# Shaping a nanobody against a Streptomyces oxidase family protein

An aspartate sits in a loop of the target, followed by a second aspartate and a helical proline, on a surface otherwise rich in alanine, valine and leucine. The target is a pyridoxamine 5'-phosphate oxidase family protein from Streptomyces coeruleorubidus, possibly a single domain of it.

Target sequence: MSPAPVELPAATRVFLTRPHTATFTTLRSDGTPHVTPVRFTFDSTTALARVTTRAAARKARNVAAGGPAARVALCQASGFRWVTLEGRATVTDDPARLAEAVHRYTDRYRAAPPAPLDLVVIEIAVDRLLSLNL

The binder is a 117-residue nanobody (VHH), numbered sequentially along its chain, and it begins without a reliable pose on the target.

Starting sequence: EVQLVESGGGLVQPGGSLRLSCVGSGRDFNRMVAGWYRQAPGQEPEFLARIGLFGLTTYADSVKGRFTISRDLAKSTVYLQMDYLKPEDTAVYYCNALAVVAGIDAWGQGTQVTVSS

In silico complex, binder last:
Amino acid sequence: MSPAPVELPAATRVFLTRPHTATFTTLRSDGTPHVTPVRFTFDSTTALARVTTRAAARKARNVAAGGPAARVALCQASGFRWVTLEGRATVTDDPARLAEAVHRYTDRYRAAPPAPLDLVVIEIAVDRLLSLNL
Amino acid sequence: EVQLVESGGGLVQPGGSLRLSCVGSGRDFNRMVAGWYRQAPGQEPEFLARIGLFGLTTYADSVKGRFTISRDLAKSTVYLQMDYLKPEDTAVYYCNALAVVAGIDAWGQGTQVTVSS
Repeated sequence: MSPAPVELPAATRVFLTRPHTATFTTLRSDGTPHVTPVRFTFDSTTALARVTTRAAARKARNVAAGGPAARVALCQASGFRWVTLEGRATVTDDPARLAEAVHRYTDRYRAAPPAPLDLVVIEIAVDRLLSLNL
Repeated sequence: EVQLVESGGGLVQPGGSLRLSCVGSGRDFNRMVAGWYRQAPGQEPEFLARIGLFGLTTYADSVKGRFTISRDLAKSTVYLQMDYLKPEDTAVYYCNALAVVAGIDAWGQGTQVTVSS
């Protein structure tokens, strides 16, 4: 069964499709936050956000350790405009899902992502959206 | 460059078991997705199993429940445990290491498995 699309106001949709970094928050095993800048993509038709990274990266390890219940957040801010996407995350190295993440990244950012040997994708099933000035 | 060496093949009776090993060179192998394929004469290669960087396993339907992939990072080795072997499992078995986005798709030379009375 496919997830329901996320309805976005037009301004929010445009904001999320233009190239931009976001902060990405994951939780360590002790519950403390880890926050770094990332590039991401969001597909409103599947409600999936994607972050490519190395398997060894703290953000990937935090998601893997949290299991199917790992909650994460992405916040894209530009001046006084911002959107936060919250949801449950998994990390995968499946070749087809990696290829999709690379294609979506390339579409948004007009360049291929860095491609280390241990490239993985964090897939975020977005279930909450917060925004301001959009 | 990643180099892979398979071992553990041989002749086994139907219903028997074998464990294949694949030793990979260097630190790069441990940072790659690993898998097993087989090829019988005159047929296209068949995917069997894959083990990901976080230990997630994927199996072809034809071997699910009979074959188990596992990995020992300390030994840079990936295993394929094959149980309840059938004559149809007779093939050359190949180990694979994959970093698809980096464009690396390394293969071993293969090990023969023969299941015969």

All structures and outcomes here are computed, and none has been confirmed by experiment. Each variant is made from, and compared with, the best design so far, called the incumbent. Mutations are always in the binder.

## 1. Position 98 in CDR3

How does L to I at position 98 look for binding?

Result: Poor; predicted binding deteriorates. Isoleucine keeps the size of leucine but branches nearer the backbone. Neither design docks convincingly, so contacts cannot explain the difference.

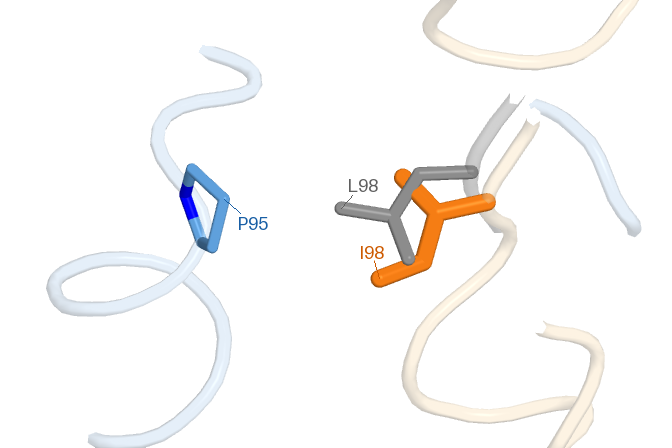
L to I at position 98 near target P95, with the old side chain gray, the new one orange and target residues blue. Throughout, dashed lines are the polar contacts of just the one model drawn; the text counts only contacts that most of the models share.

## 2. Position 54 in CDR2 and 102 in CDR3

Does the variant with F to E at position 54 and A to Q at position 102 gain or lose affinity?

Result: It is predicted to lose affinity. An aromatic ring becomes an acid, and a methyl group becomes a longer, polar side chain. The pose stays uncertain, and neither mutation can be blamed alone.

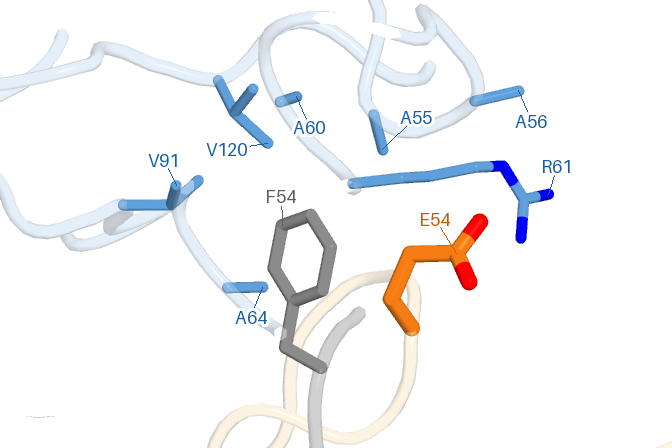
F to E at position 54, with target residues including A55, R61, A64 and V91.

## 3. Position 98 in CDR3

What does L to Y at position 98 do to the strength of the complex?

Result: It weakens the modelled complex. A large aromatic, like isoleucine, fares worse here than leucine, though without a dependable pose the reason is unknown.

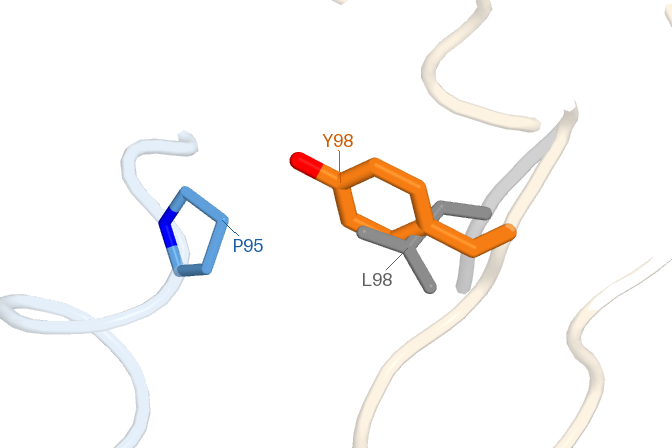
L to Y at position 98, near target P95.

## 4. Position 101 in CDR3

Is V to T at position 101 predicted to improve on the incumbent?

Result: No, it is a step backward. Threonine keeps the shape of valine but trades a methyl for a hydroxyl. Lost hydrophobicity may matter, but there are no trustworthy contacts to confirm this.

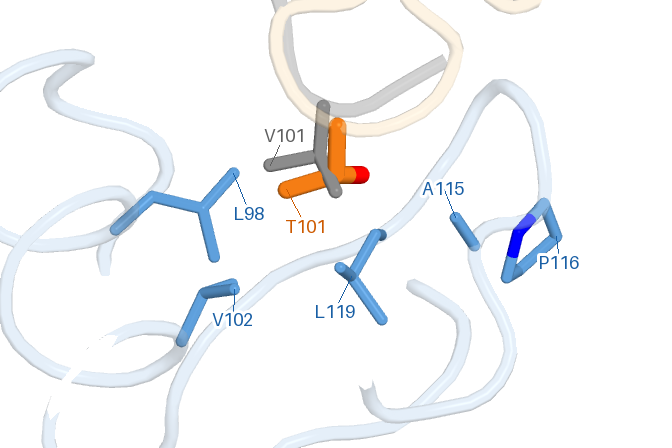
V to T at position 101, with target L98, V102, A115, P116 and L119.

## 5. Position 99 in CDR3

What are the prospects for binding with A to L at position 99?

Result: Poor; computed binding declines. The extra hydrophobic bulk does not settle the nanobody onto the target, leaving no interface to interpret.

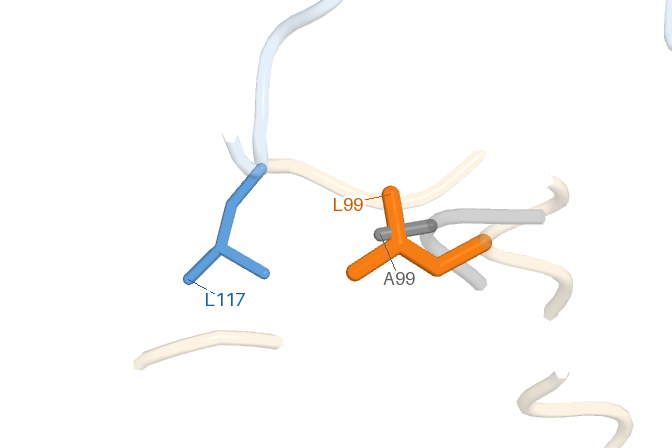
A to L at position 99, near target L117.

## 6. Position 53 in CDR2 and 104 in CDR3

With L to V at position 53 and I to G at position 104, is affinity gained or lost?

Result: Predicted affinity is lost. Both mutations remove hydrophobic surface, and glycine also loosens the backbone. Their effects cannot be separated, and the placement remains unresolved, so the starting design is still the incumbent.

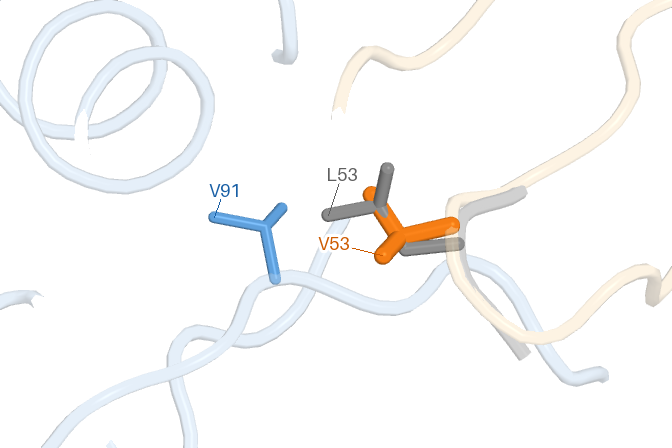
L to V at position 53 near target V91, with the old binder laid onto the new pose.

## 7. Position 53 in CDR2

How does L to F at position 53 affect the strength of the complex?

Result: It greatly strengthens the predicted complex, and this variant becomes the incumbent. A credible pose now appears. Binder F53 rests against target A55, D93, D118 and V120, while its backbone hydrogen-bonds to target D93. The broad, rigid ring probably fills this patch better than leucine and helps hold the loop in place.

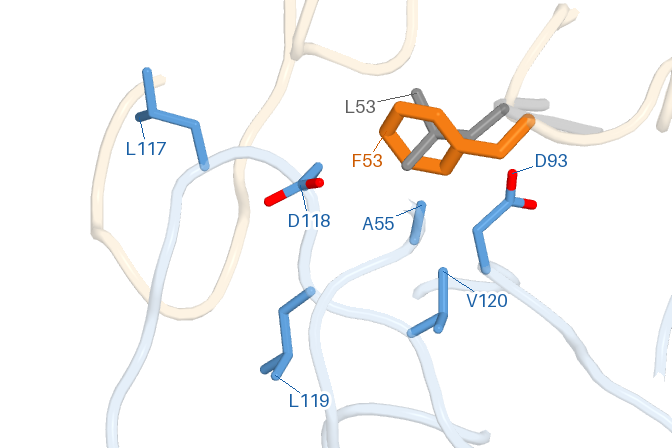
L to F at position 53, with target residues including A55, D93, D118 and V120.

## 8. Position 54 in CDR2

Is F to R at position 54 expected to outperform the incumbent?

Result: No, it is a large step backward. Binder F54 lies against target A55, A60, R61, A64 and V91, and with arginine the pose becomes unreliable. A positive charge likely suits neither the nonpolar side chains nor the neighbouring target R61.

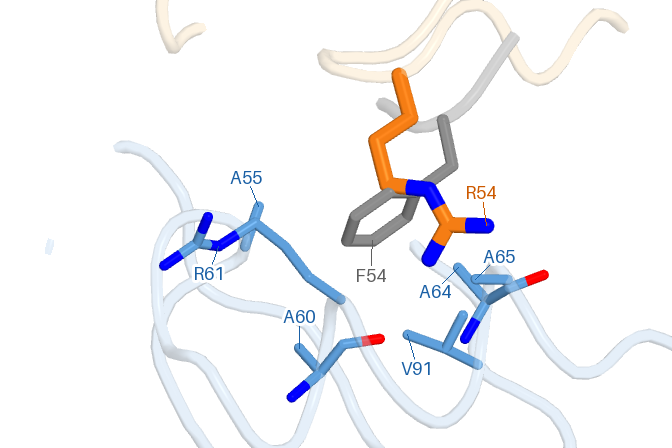
F to R at position 54, laid onto the earlier design's pose, with target residues including A55, R61, A64 and V91.

## 9. Position 54 in CDR2

How does binding fare with F to M at position 54?

Result: Very poorly; predicted binding falls sharply. The contacts of binder F54 give way to an uncertain pose, even though methionine is nonpolar. This suggests that the patch needs the flat, rigid shape of a ring as well as hydrophobicity.

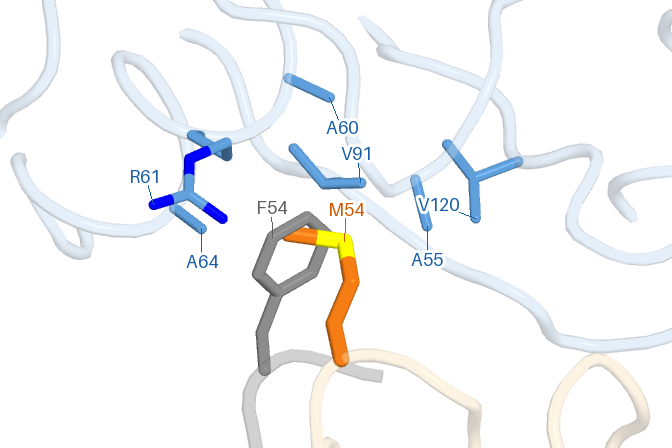
F to M at position 54, with target A55, A60, R61, A64, V91 and V120.

## 10. Position 50 in CDR2

Does R to N at position 50 raise or lower affinity?

Result: It lowers predicted affinity by a wide margin. Binder R50 forms a salt bridge with target D94 and leans on target P95. Asparagine is shorter and neutral, so it cannot supply that charge pair, which plausibly explains why the docking is no longer convincing.

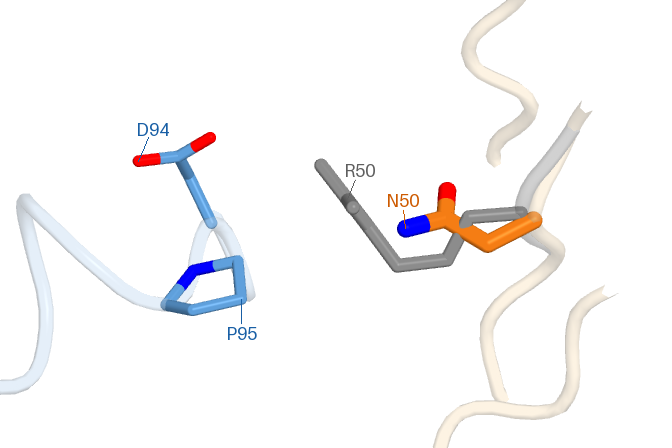
R to N at position 50, laid onto the earlier design's pose, with target D94 and P95.

## 11. Position 28 in CDR1

What happens to the strength of the complex with D to E at position 28?

Result: The modelled complex weakens. Glutamate keeps the charge, adds a methylene and touches target L117 just as aspartate does. The contacts do not explain the loss.

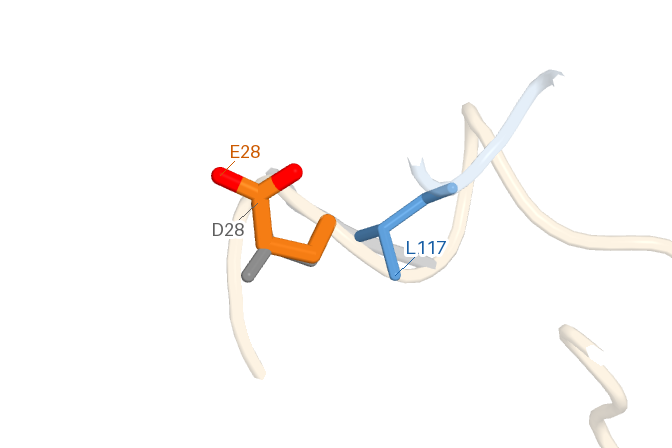
D to E at position 28, beside target L117.

## 12. Position 54 in CDR2

Would F to Y at position 54 be a predicted improvement on the incumbent?

Result: Yes, and it becomes the new incumbent. Binder Y54 keeps the ring against target A55, R61, A64 and V91, gives up the contact with target A60, and adds a hydrogen bond to the backbone of target A55. The gain probably comes from keeping the aromatic shape while adding a polar group that finds a partner.

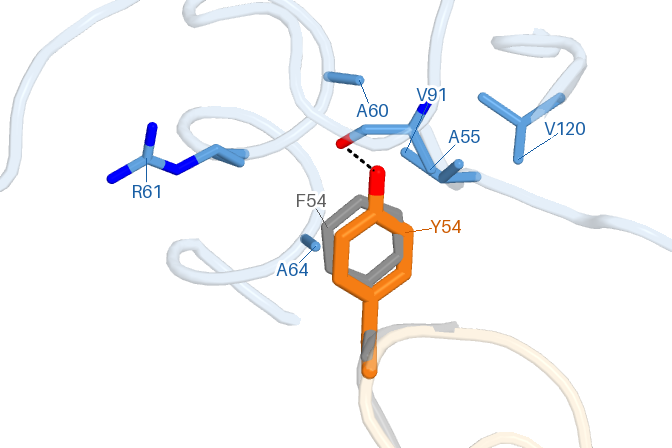
F to Y at position 54, with target A55, A60, R61, A64, V91 and V120.

## 13. Position 33 in CDR1

What is the outlook for binding with V to T at position 33?

Result: Very poor; computed binding drops steeply. Binder V33 sits against target D93, whereas threonine leaves no dependable pose. A hydroxyl might seem a good partner for aspartate, but this spot appears to need nonpolar packing.

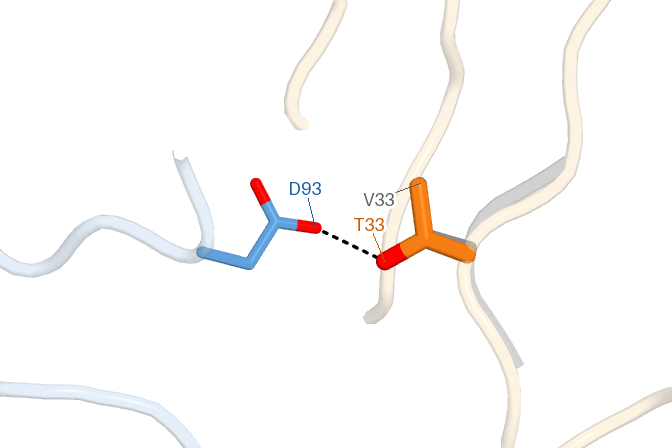
V to T at position 33, beside target D93.

## 14. Positions 53 and 54 in CDR2

Does affinity rise or fall with F to L at position 53 and Y to W at position 54?

Result: Predicted affinity falls heavily. The pose becomes uncertain, taking with it the packing of both rings and the hydrogen bonds to target D93 and A55. Returning to leucine undoes the gain of variant 7 and could account for the loss by itself, so tryptophan cannot be judged separately.

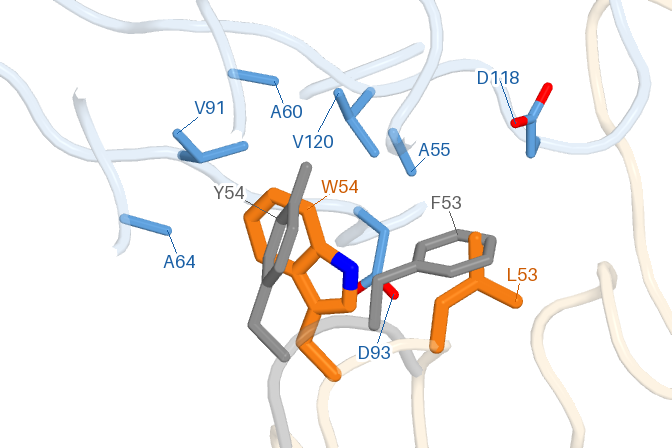
F to L at position 53 and Y to W at position 54, with target residues including A55, V91, D93 and V120.

## 15. Position 33 in CDR1 and 101 in CDR3

What do V to L at position 33 and V to I at position 101 do to the strength of the complex?

Result: They strengthen the predicted complex, and both are carried forward. Binder L33 keeps the contact with target D93 and also reaches target P95. Binder I101 still meets target V102, A115 and L119, and now touches target L98 too. Each adds one carbon and probably fills spare room, but the credit belongs to the pair.

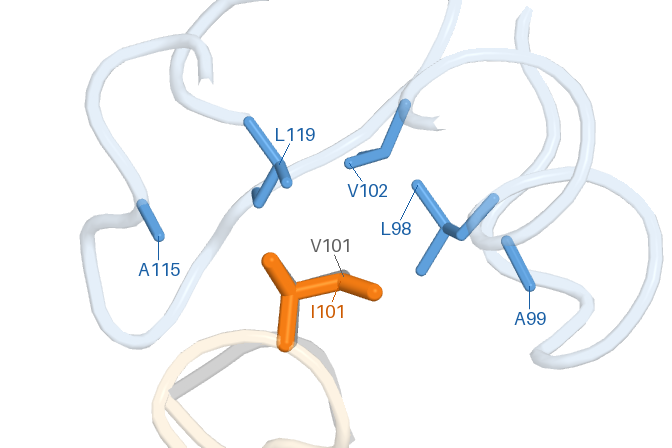
V to I at position 101, with target L98, A99, V102, A115 and L119.

## The resulting design

Variant 15 is the best overall. It carries V to L at position 33, L to F at position 53, F to Y at position 54 and V to I at position 101. Its predicted binding is far better than that of the starting design, although the modelled interface is only moderately certain.

Final sequence: EVQLVESGGGLVQPGGSLRLSCVGSGRDFNRMLAGWYRQAPGQEPEFLARIGFYGLTTYADSVKGRFTISRDLAKSTVYLQMDYLKPEDTAVYYCNALAVIAGIDAWGQGTQVTVSS

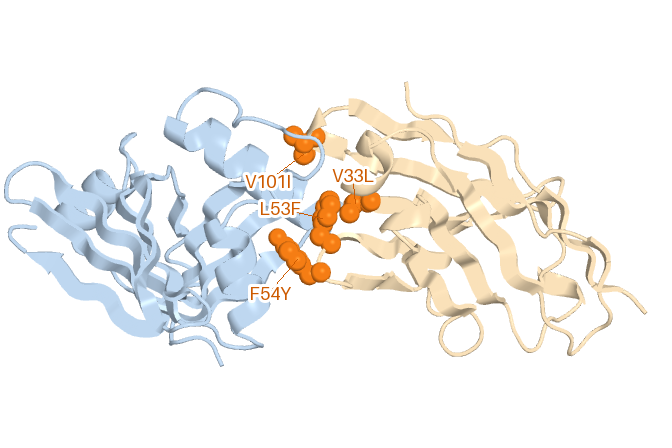
The whole final complex, with the target pale blue, the binder pale orange and side chains that differ from the start as orange spheres.

## What this target wants from a binder

The predictions favor an interface built around CDR2. Binder position 53 does best with phenylalanine, packed between target A55, D93, D118 and V120. Position 54 does best with tyrosine, which covers target A55, A64 and V91 and hydrogen-bonds to the A55 backbone. Position 50 favors arginine, whose long, positive side chain reaches target D94.

Around this core, the models favor nonpolar side chains: leucine at binder position 33 against target D93 and P95, and isoleucine at 101 against target L98, V102, A115 and L119, a preference tested only as a pair. Binder V100 also touches target P95, while binder D28, R31, M32, A99 and I104 gather around target L117.

The predictions argue against smaller aliphatic residues at binder position 53, arginine or methionine at 54, asparagine at 50, threonine at 33 and a longer acid at 28. The losses from single mutations at 98, 99 and 101 are weaker guidance, because they arise in designs without a settled pose.